# Shaping a minibinder against dihydrofolate reductase

The target is a bacterial dihydrofolate reductase: MSYSIIAAIGKNNELGINNQLIWSLPNDLKFFKEKTTGKTIIMGRKTFESLPRMLPKRKHIVLSSKNTFPEEVECFKSLEELFEKYNDSEEEIFVIGGASVYKSFLEYATKLYLTEIDAECKNADAYFPKFDKNNYEKEFLSENKDNEITYKHILYKRK

The starting binder is an 82-residue miniprotein: SELLEEAEELYDEMMELFDKILELAKDDEDIIKANNIFRLFLMVYIDADDDEVDLEEILEYMSKYKPLAEELYEKLEEEEEQ

Computed backbone of the complex, before any changes:
């Protein structure tokens, strides 16, 4: 099995404020849909609760100490439980947030799909974890501009 | 289809409302709240042209965000008048 992180971050690794994403980027949402459709997605409780609905054609896994989710959602209380069940899987699994879940998966992820936004937010209270870029090969995927905000889709592949 | 045209009309209404909100919003908190409402709306809308989705269900989810945006707009209008 392989873990891919997918996240949108500001210049200073800003993820959000008050459990909300900072920027509205329609073409980044299309990129997210393209990468994750047909895949399994892993998230924390707050990220799951922030979704507008269950995302079509994606299997939802939530990391949470309490399973209060619909039956079609798979809930694990720890990374160890998740790894034990999926150790024989060969599928690509996407980690979609939030900040603590990104931090937990950073050492296991072989790919980081980062949307690097050319903007800052001084009031952000959630940040993507810092990582050593020397451990990764950087690949430019695309560049876009939404609502006067420029951003790039970058793939970091672990060496 | 008529349902897809309906979704596109709701999209146009929401984008116009988003523009009005951003013209009035003065602080980062209101701007971030507006961006979040419209991001969630867009997450549902992007599935509207997928042949395999239930478009009536998509419209139902999209419709939930218009009152939220209208509430924010009305709040901002009242603050401007004071």
């Amino acid at each position: 099995m392989s873990y891919s992180i997918i996240a949108a971050i500001g210049k200073n690794n800003e993820l959000g404020i008050n459990n909300q994403l900072i920027w509205s980027l329609p073409n980044d949402l299309k990129f997210f849909k393209e990468k994750t459709t047909g895949k399994t997605i892993i998230m924390g409780r707050k990220t799951f609760e922030s979704l507008p609905r269950m995302l079509p054609k994606r299997k939802h896994i939530v990391l949470s100490s309490k399973n209060t989710f619909p039956e079609e959602v798979e809930c694990f209380k720890s990374l160890e439980e998740l790894f034990e069940k999926y150790n024989d899987s060969e599928e690509e699994i996407f980690v979609i947030g939030g900040a603590s879940v990104y931090k937990s998966f950073l050492e296991y992820a072989t790919k980081l799909y980062l949307t690097e936004i050319d903007a800052e937010c001084k009031n952000a209270d959630a940040y993507f974890p810092k990582f050593d870029k020397n451990n990764y090969e950087k690949e430019f995927l695309s560049e876009n501009k939404d609502n006067e905000i420029t951003y790039k889709h970058i793939l970091y592949k672990r060496k | 289809s008529e349902l897809l045209e309906e979704a596109e009309e709701l999209y146009d209404e929401m984008m116009e409302l988003f523009d009005k909100i951003l013209e009035l919003a003065k602080d980062d908190e209101d701007i971030i709240k507006a961006n979040n409402i419209f991001r969630l709306f867009l997450m549902v809308y992007i599935d509207a042209d997928d042949d395999e989705v239930d478009l009536e269900e998509i419209l139902e989810y999209m419709s939930k965000y218009k009152p939220l945006a209208e509430e924010l707009y009305e709040k901002l209008e009242e603050e401007e008048e004071q």

Every structure and binding outcome here is a prediction drawn from a modeled interface, not a measurement.

## The face of helix 2

The first candidate is L40W, which enlarges a leucine on the binder's second helix that rests against target Pro52. This variant is thought to leave the binder far less able to bind the target. No reliable bound arrangement emerges, so contacts cannot explain the result, though the indole may simply be too big for the space. The starting design remains the parent sequence, the one each new candidate is built on.

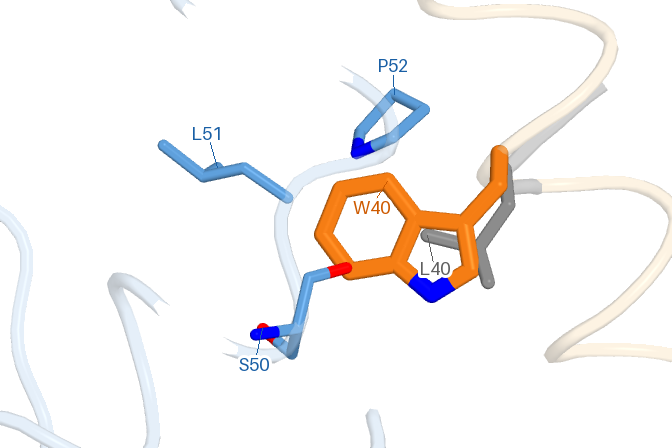
L40W near target Ser50, Leu51 and Pro52, with the old side chain in gray, the new one in orange and the target's residues in blue. Only one of the repeated predictions is pictured each time, with dashes for its possible hydrogen bonds; some don't hold up in repeat predictions, and the text doesn't count them.

D47V replaces a binder aspartate that forms salt bridges with target Lys33 and Arg53 and lies against target Pro56. The mutation likely disfavors complex formation, and strongly. Valine still reaches Pro56, but both salt bridges disappear, and a new one from binder Asp49 to target Lys33 apparently cannot compensate. This basic patch seems to need a negative partner, and Asp47 stays.

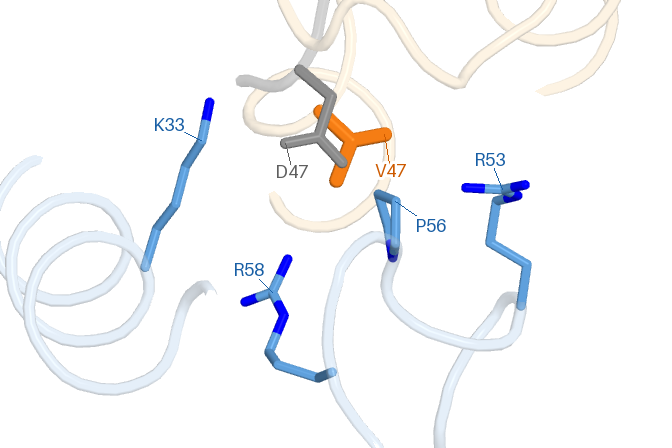
D47V among target Lys33, Arg53, Pro56 and Arg58.

N36H puts an imidazole where the binder's asparagine meets target Gln20. As far as predicted binding goes, it is about neutral. Histidine makes the same contact, suggesting that either polar side chain can serve here. The parent sequence is unchanged.

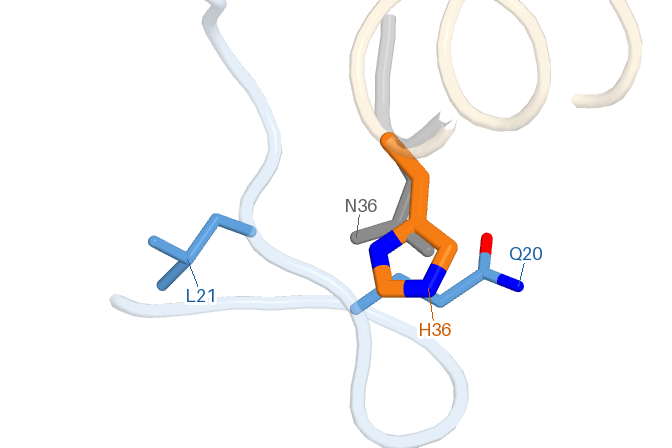
N36H beside target Gln20 and Leu21.

K33P changes the binder's own Lys33, a helix 2 residue with no lasting target contact. It has essentially no effect on modeled binding. The proline grazes target Gln20, and binder Ile32 picks up target Gln20 and Ile22. Proline usually strains a helix, which could offset those gains, and the mutation is not kept.

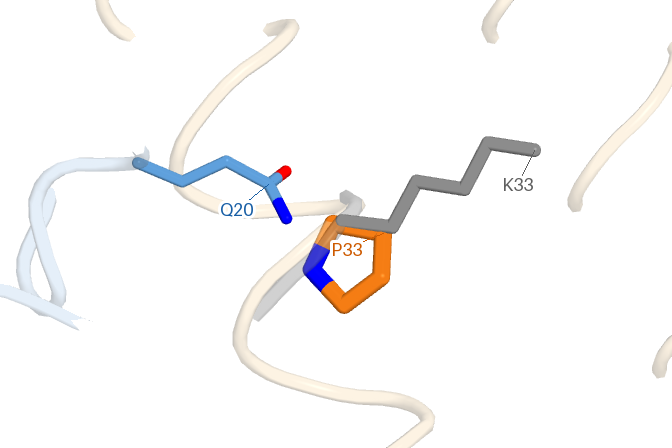
The binder's K33P mutation near target Gln20.

D47S returns to the aspartate that pairs with target Lys33 and Arg53, this time substituting a small polar residue. The variant is predicted to be less able to bind. Serine only brushes target Lys33 and Pro56. It costs less than valine, perhaps because a hydroxyl suits charged surroundings better, but both results point to the value of the carboxylate, which is retained.

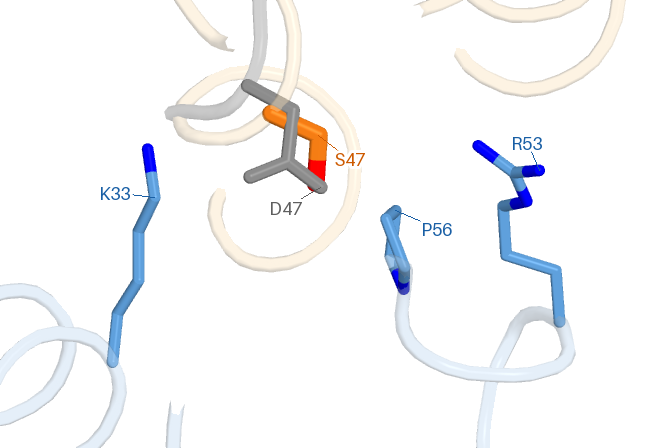
D47S with target Lys33, Arg53 and Pro56.

## Around the target's Pro52 and Ile17 loops

Y61F+Y65R alters two tyrosines on binder helix 3: Tyr61 leans on target Arg53, and Tyr65 on target Pro52. The pair likely disfavors complex formation. Phe61 shifts to Pro52 and Arg65 finds no steady partner, although binder Phe18 gains contacts with target Ser24 and Asn147. Disturbed aromatic packing on the Pro52 loop is a plausible cause, but the two mutations cannot be judged separately. Neither is kept.

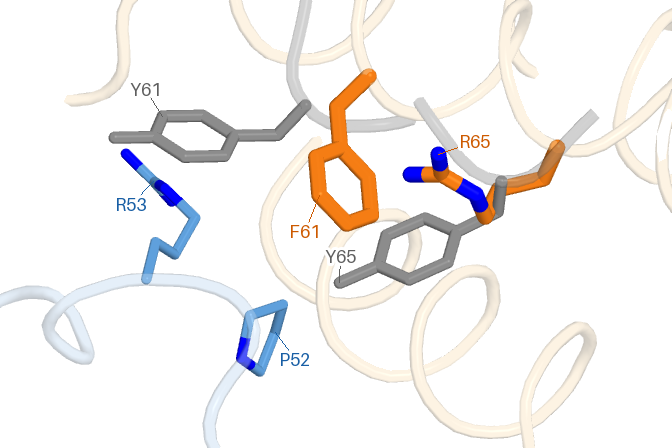
Y61F+Y65R beside target Pro52 and Arg53.

I32M+M43F changes two hydrophobic residues on helix 2, where Ile32 touches target Ile17 and Met43 sits against target Leu29 and Pro52. For binding, the combination is computed to be highly detrimental. Yet Met32 adds target Ile22, and Phe43 adds target Phe32 and Leu55, so the new contacts do not explain the result. A rigid ring might crowd the site, or methionine might fit poorly at position 32. Both are dropped, a reminder that touching more of the target need not mean fitting it better.

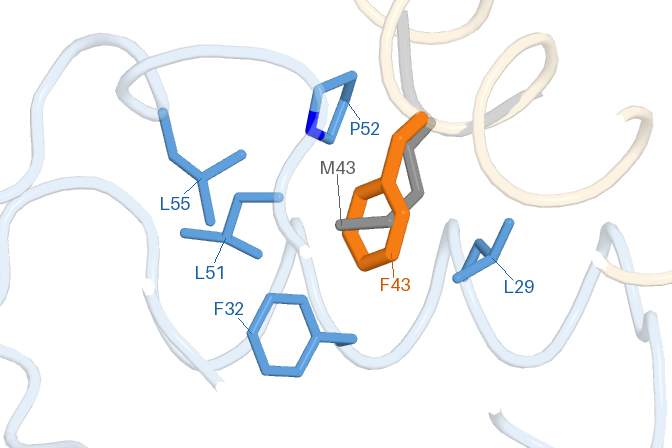
M43F among target Leu29, Phe32, Leu51, Pro52 and Leu55.

I32V trims one carbon from the binder isoleucine that meets target Ile17. It has no appreciable effect on predicted binding. Valine keeps that contact, so the extra carbon appears dispensable. The parent sequence stays as it is.

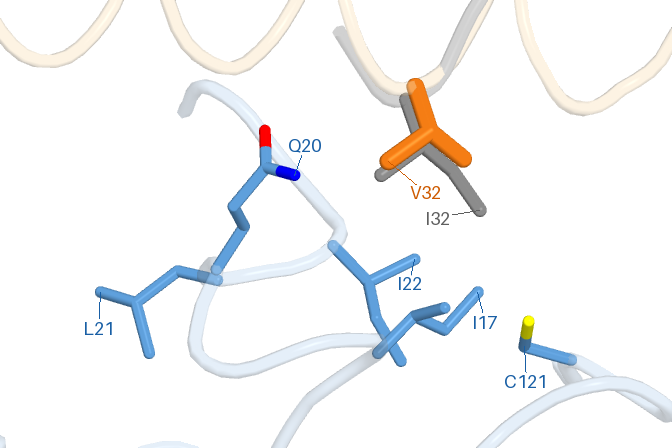
I32V near target Ile17, Gln20, Ile22 and Cys121.

E57M removes a negative charge from helix 3, where the glutamate only skims target Arg53. The variant is expected to bind less well. Methionine makes no stable target contact, and the glutamate may have supplied a longer-range attraction to the basic patch. Glu57 stays.

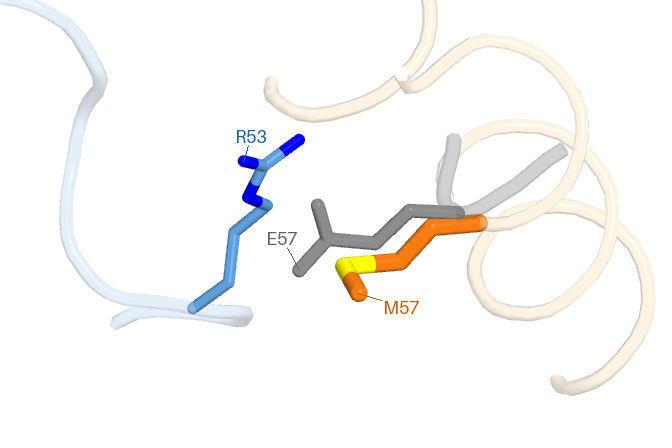
E57M and target Arg53.

## Helix 2 along the target's Asn123 and Ser24 loops

D28E lengthens a binder side chain that hydrogen-bonds to target Asn123. The mutation likely favors complex formation. Glutamate preserves the bond and also settles against Asn123, so its extra reach probably gives a closer fit. Elsewhere, binder Val44 loses target Arg53 and binder Glu52 loses target Lys57, which suggests that neither contact is essential. D28E enters the parent sequence.

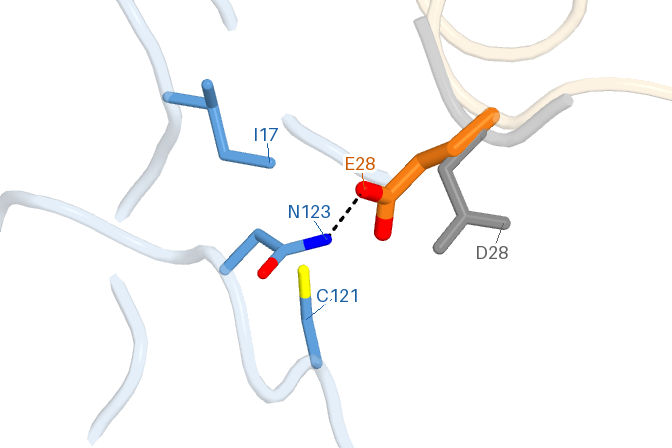
D28E with target Ile17, Cys121 and Asn123.

F38D replaces a binder phenylalanine that makes only glancing contact with target Ser24. As far as modeled binding goes, it is beneficial. Aspartate sits against Ser24 and hydrogen-bonds to it, and a small acceptor plausibly suits this polar spot better than a large nonpolar ring. F38D is carried forward with D28E.

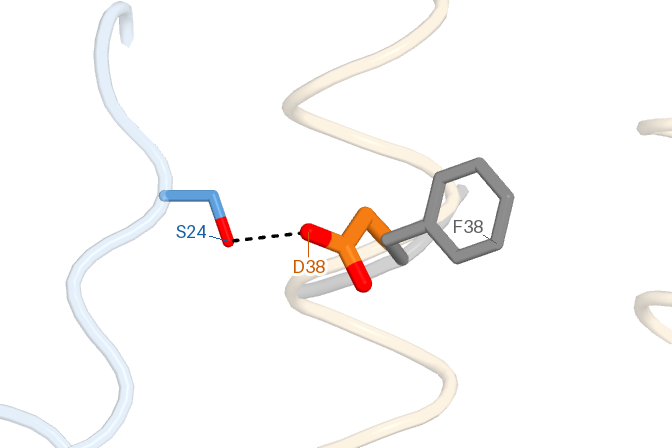
F38D next to target Ser24.

R39Y exchanges a binder arginine that lies across target Leu21 and Leu29. It is predicted to have little effect on binding. Tyrosine holds both leucines and adds target Ser24, so nonpolar surface seems to matter more here than positive charge. Arg39 remains.

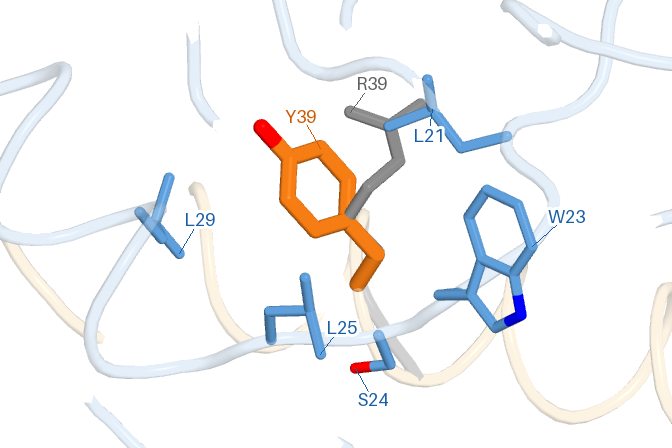
R39Y among target Leu21, Trp23, Ser24 and Leu29.

## Helix 3 at target Pro52

Y65V removes the binder ring that rests on target Pro52, this time leaving Tyr61 alone. The variant is thought to be much less able to bind. Valine has no steady hold on the target, and binder Met43 loses a contact with target Leu55. Aromatic rings stack well on proline, and since neither valine nor arginine keeps this contact, the ring looks like an anchor. Tyr65 is retained.

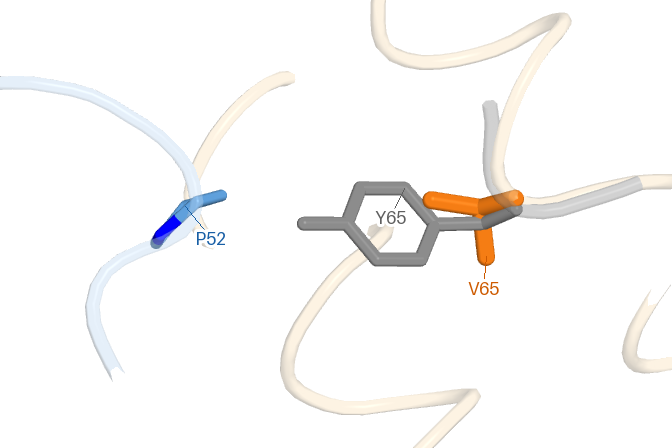
Y65V opposite target Pro52.

## The target's Ile17 to Ser24 loop

I32V+N35H pairs the earlier valine substitution with a change one helical turn away. In the parent sequence, Ile32 now touches target Ile17, Gln20 and Ile22, while Asn35 meets target Ser24 and hydrogen-bonds to the backbone of target Ile22. Together the mutations likely favor complex formation.

His35 lies against target Trp23 and Ser24 and bonds to the Ser24 backbone, while Val32 keeps Ile17 and Ile22. Binder Glu28 also gains target Cys121 and Lys122, including a hydrogen bond to the Lys122 backbone. Because I32V was neutral on an earlier parent, histidine may be the main contributor, but it is untested alone and the two could cooperate. Both join the parent sequence.

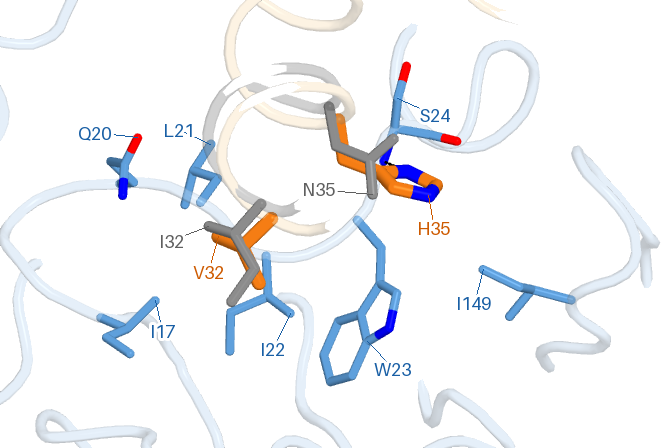
I32V+N35H along target Ile17, Ile22, Trp23 and Ser24.

## Helix 3 and the binder's N-terminus

Y61W enlarges the binder ring that sits against target Arg53. For predicted binding, this is detrimental. Tryptophan keeps Arg53 and adds target Pro52, and binder Glu52 regains its salt bridge to target Lys57, so the contacts offer no clear explanation. Both replacements tried at position 61 lack tyrosine's hydroxyl and reach Pro52, where they might intrude on binder Tyr65. Tyr61 stays.

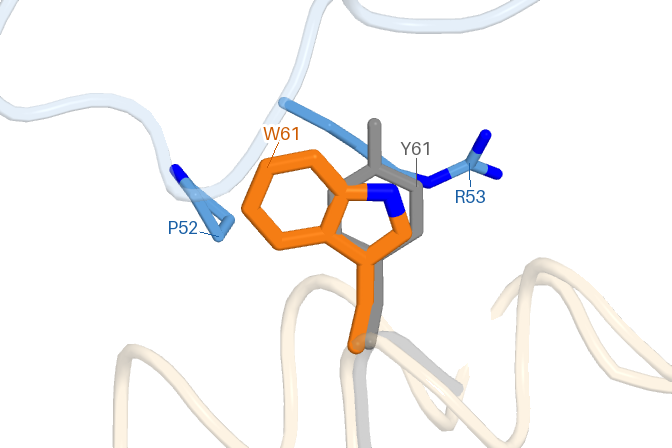
Y61W beside target Pro52 and Arg53.

S1N changes the binder's first residue, which has no persistent contact with the target. It has virtually no effect on computed binding. Asparagine finds no partner either, as expected away from the interface, and it is not adopted.

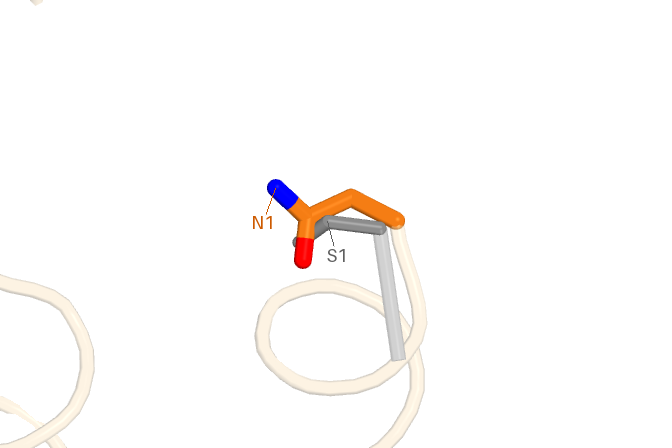
S1N, with no target residue close enough to draw.

## The whole interface

The best design carries D28E+I32V+N35H+F38D. Its interface is modeled with confidence, and it is predicted to bind far better than the starting design.

Its sequence is: SELLEEAEELYDEMMELFDKILELAKDEEDIVKAHNIDRLFLMVYIDADDDEVDLEEILEYMSKYKPLAEELYEKLEEEEEQ

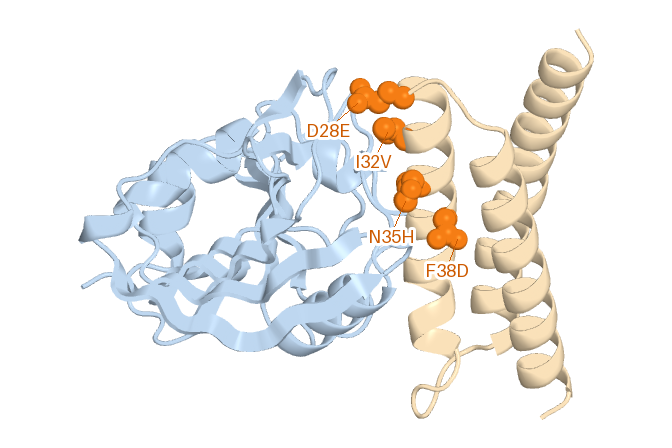
The final complex, with the target in pale blue, the binder in pale orange and the side chains that differ from the start as orange spheres.

The predictions favor a binder whose second helix matches the target's changing chemistry along its length. The early part wants polar side chains that can reach hydrogen-bond partners in the target's loops: Glu28 for target Lys122 and Asn123, and His35 and Asp38 for target Ser24. Between them, a modest branched hydrophobe at position 32 covers target Ile17 and Ile22.

The middle of the helix supplies nonpolar packing. Arginine or tyrosine serves at position 39 against target Leu21, and Met43 meets target Leu29 and Pro52. Farther along, the predictions favor negative charge, especially Asp47 between target Lys33 and Arg53. Helix 3 supports this with acidic Glu57 and two tyrosines, Tyr61 on target Arg53 and Tyr65 on target Pro52.

The predictions argue against neutralizing binder Asp47 or Glu57, removing the ring at position 65, or placing tryptophan at 40 or 61. They also disfavor Met32 combined with Phe43. Around target Pro52, keeping the existing fit looks safer than adding bulk to gain contacts.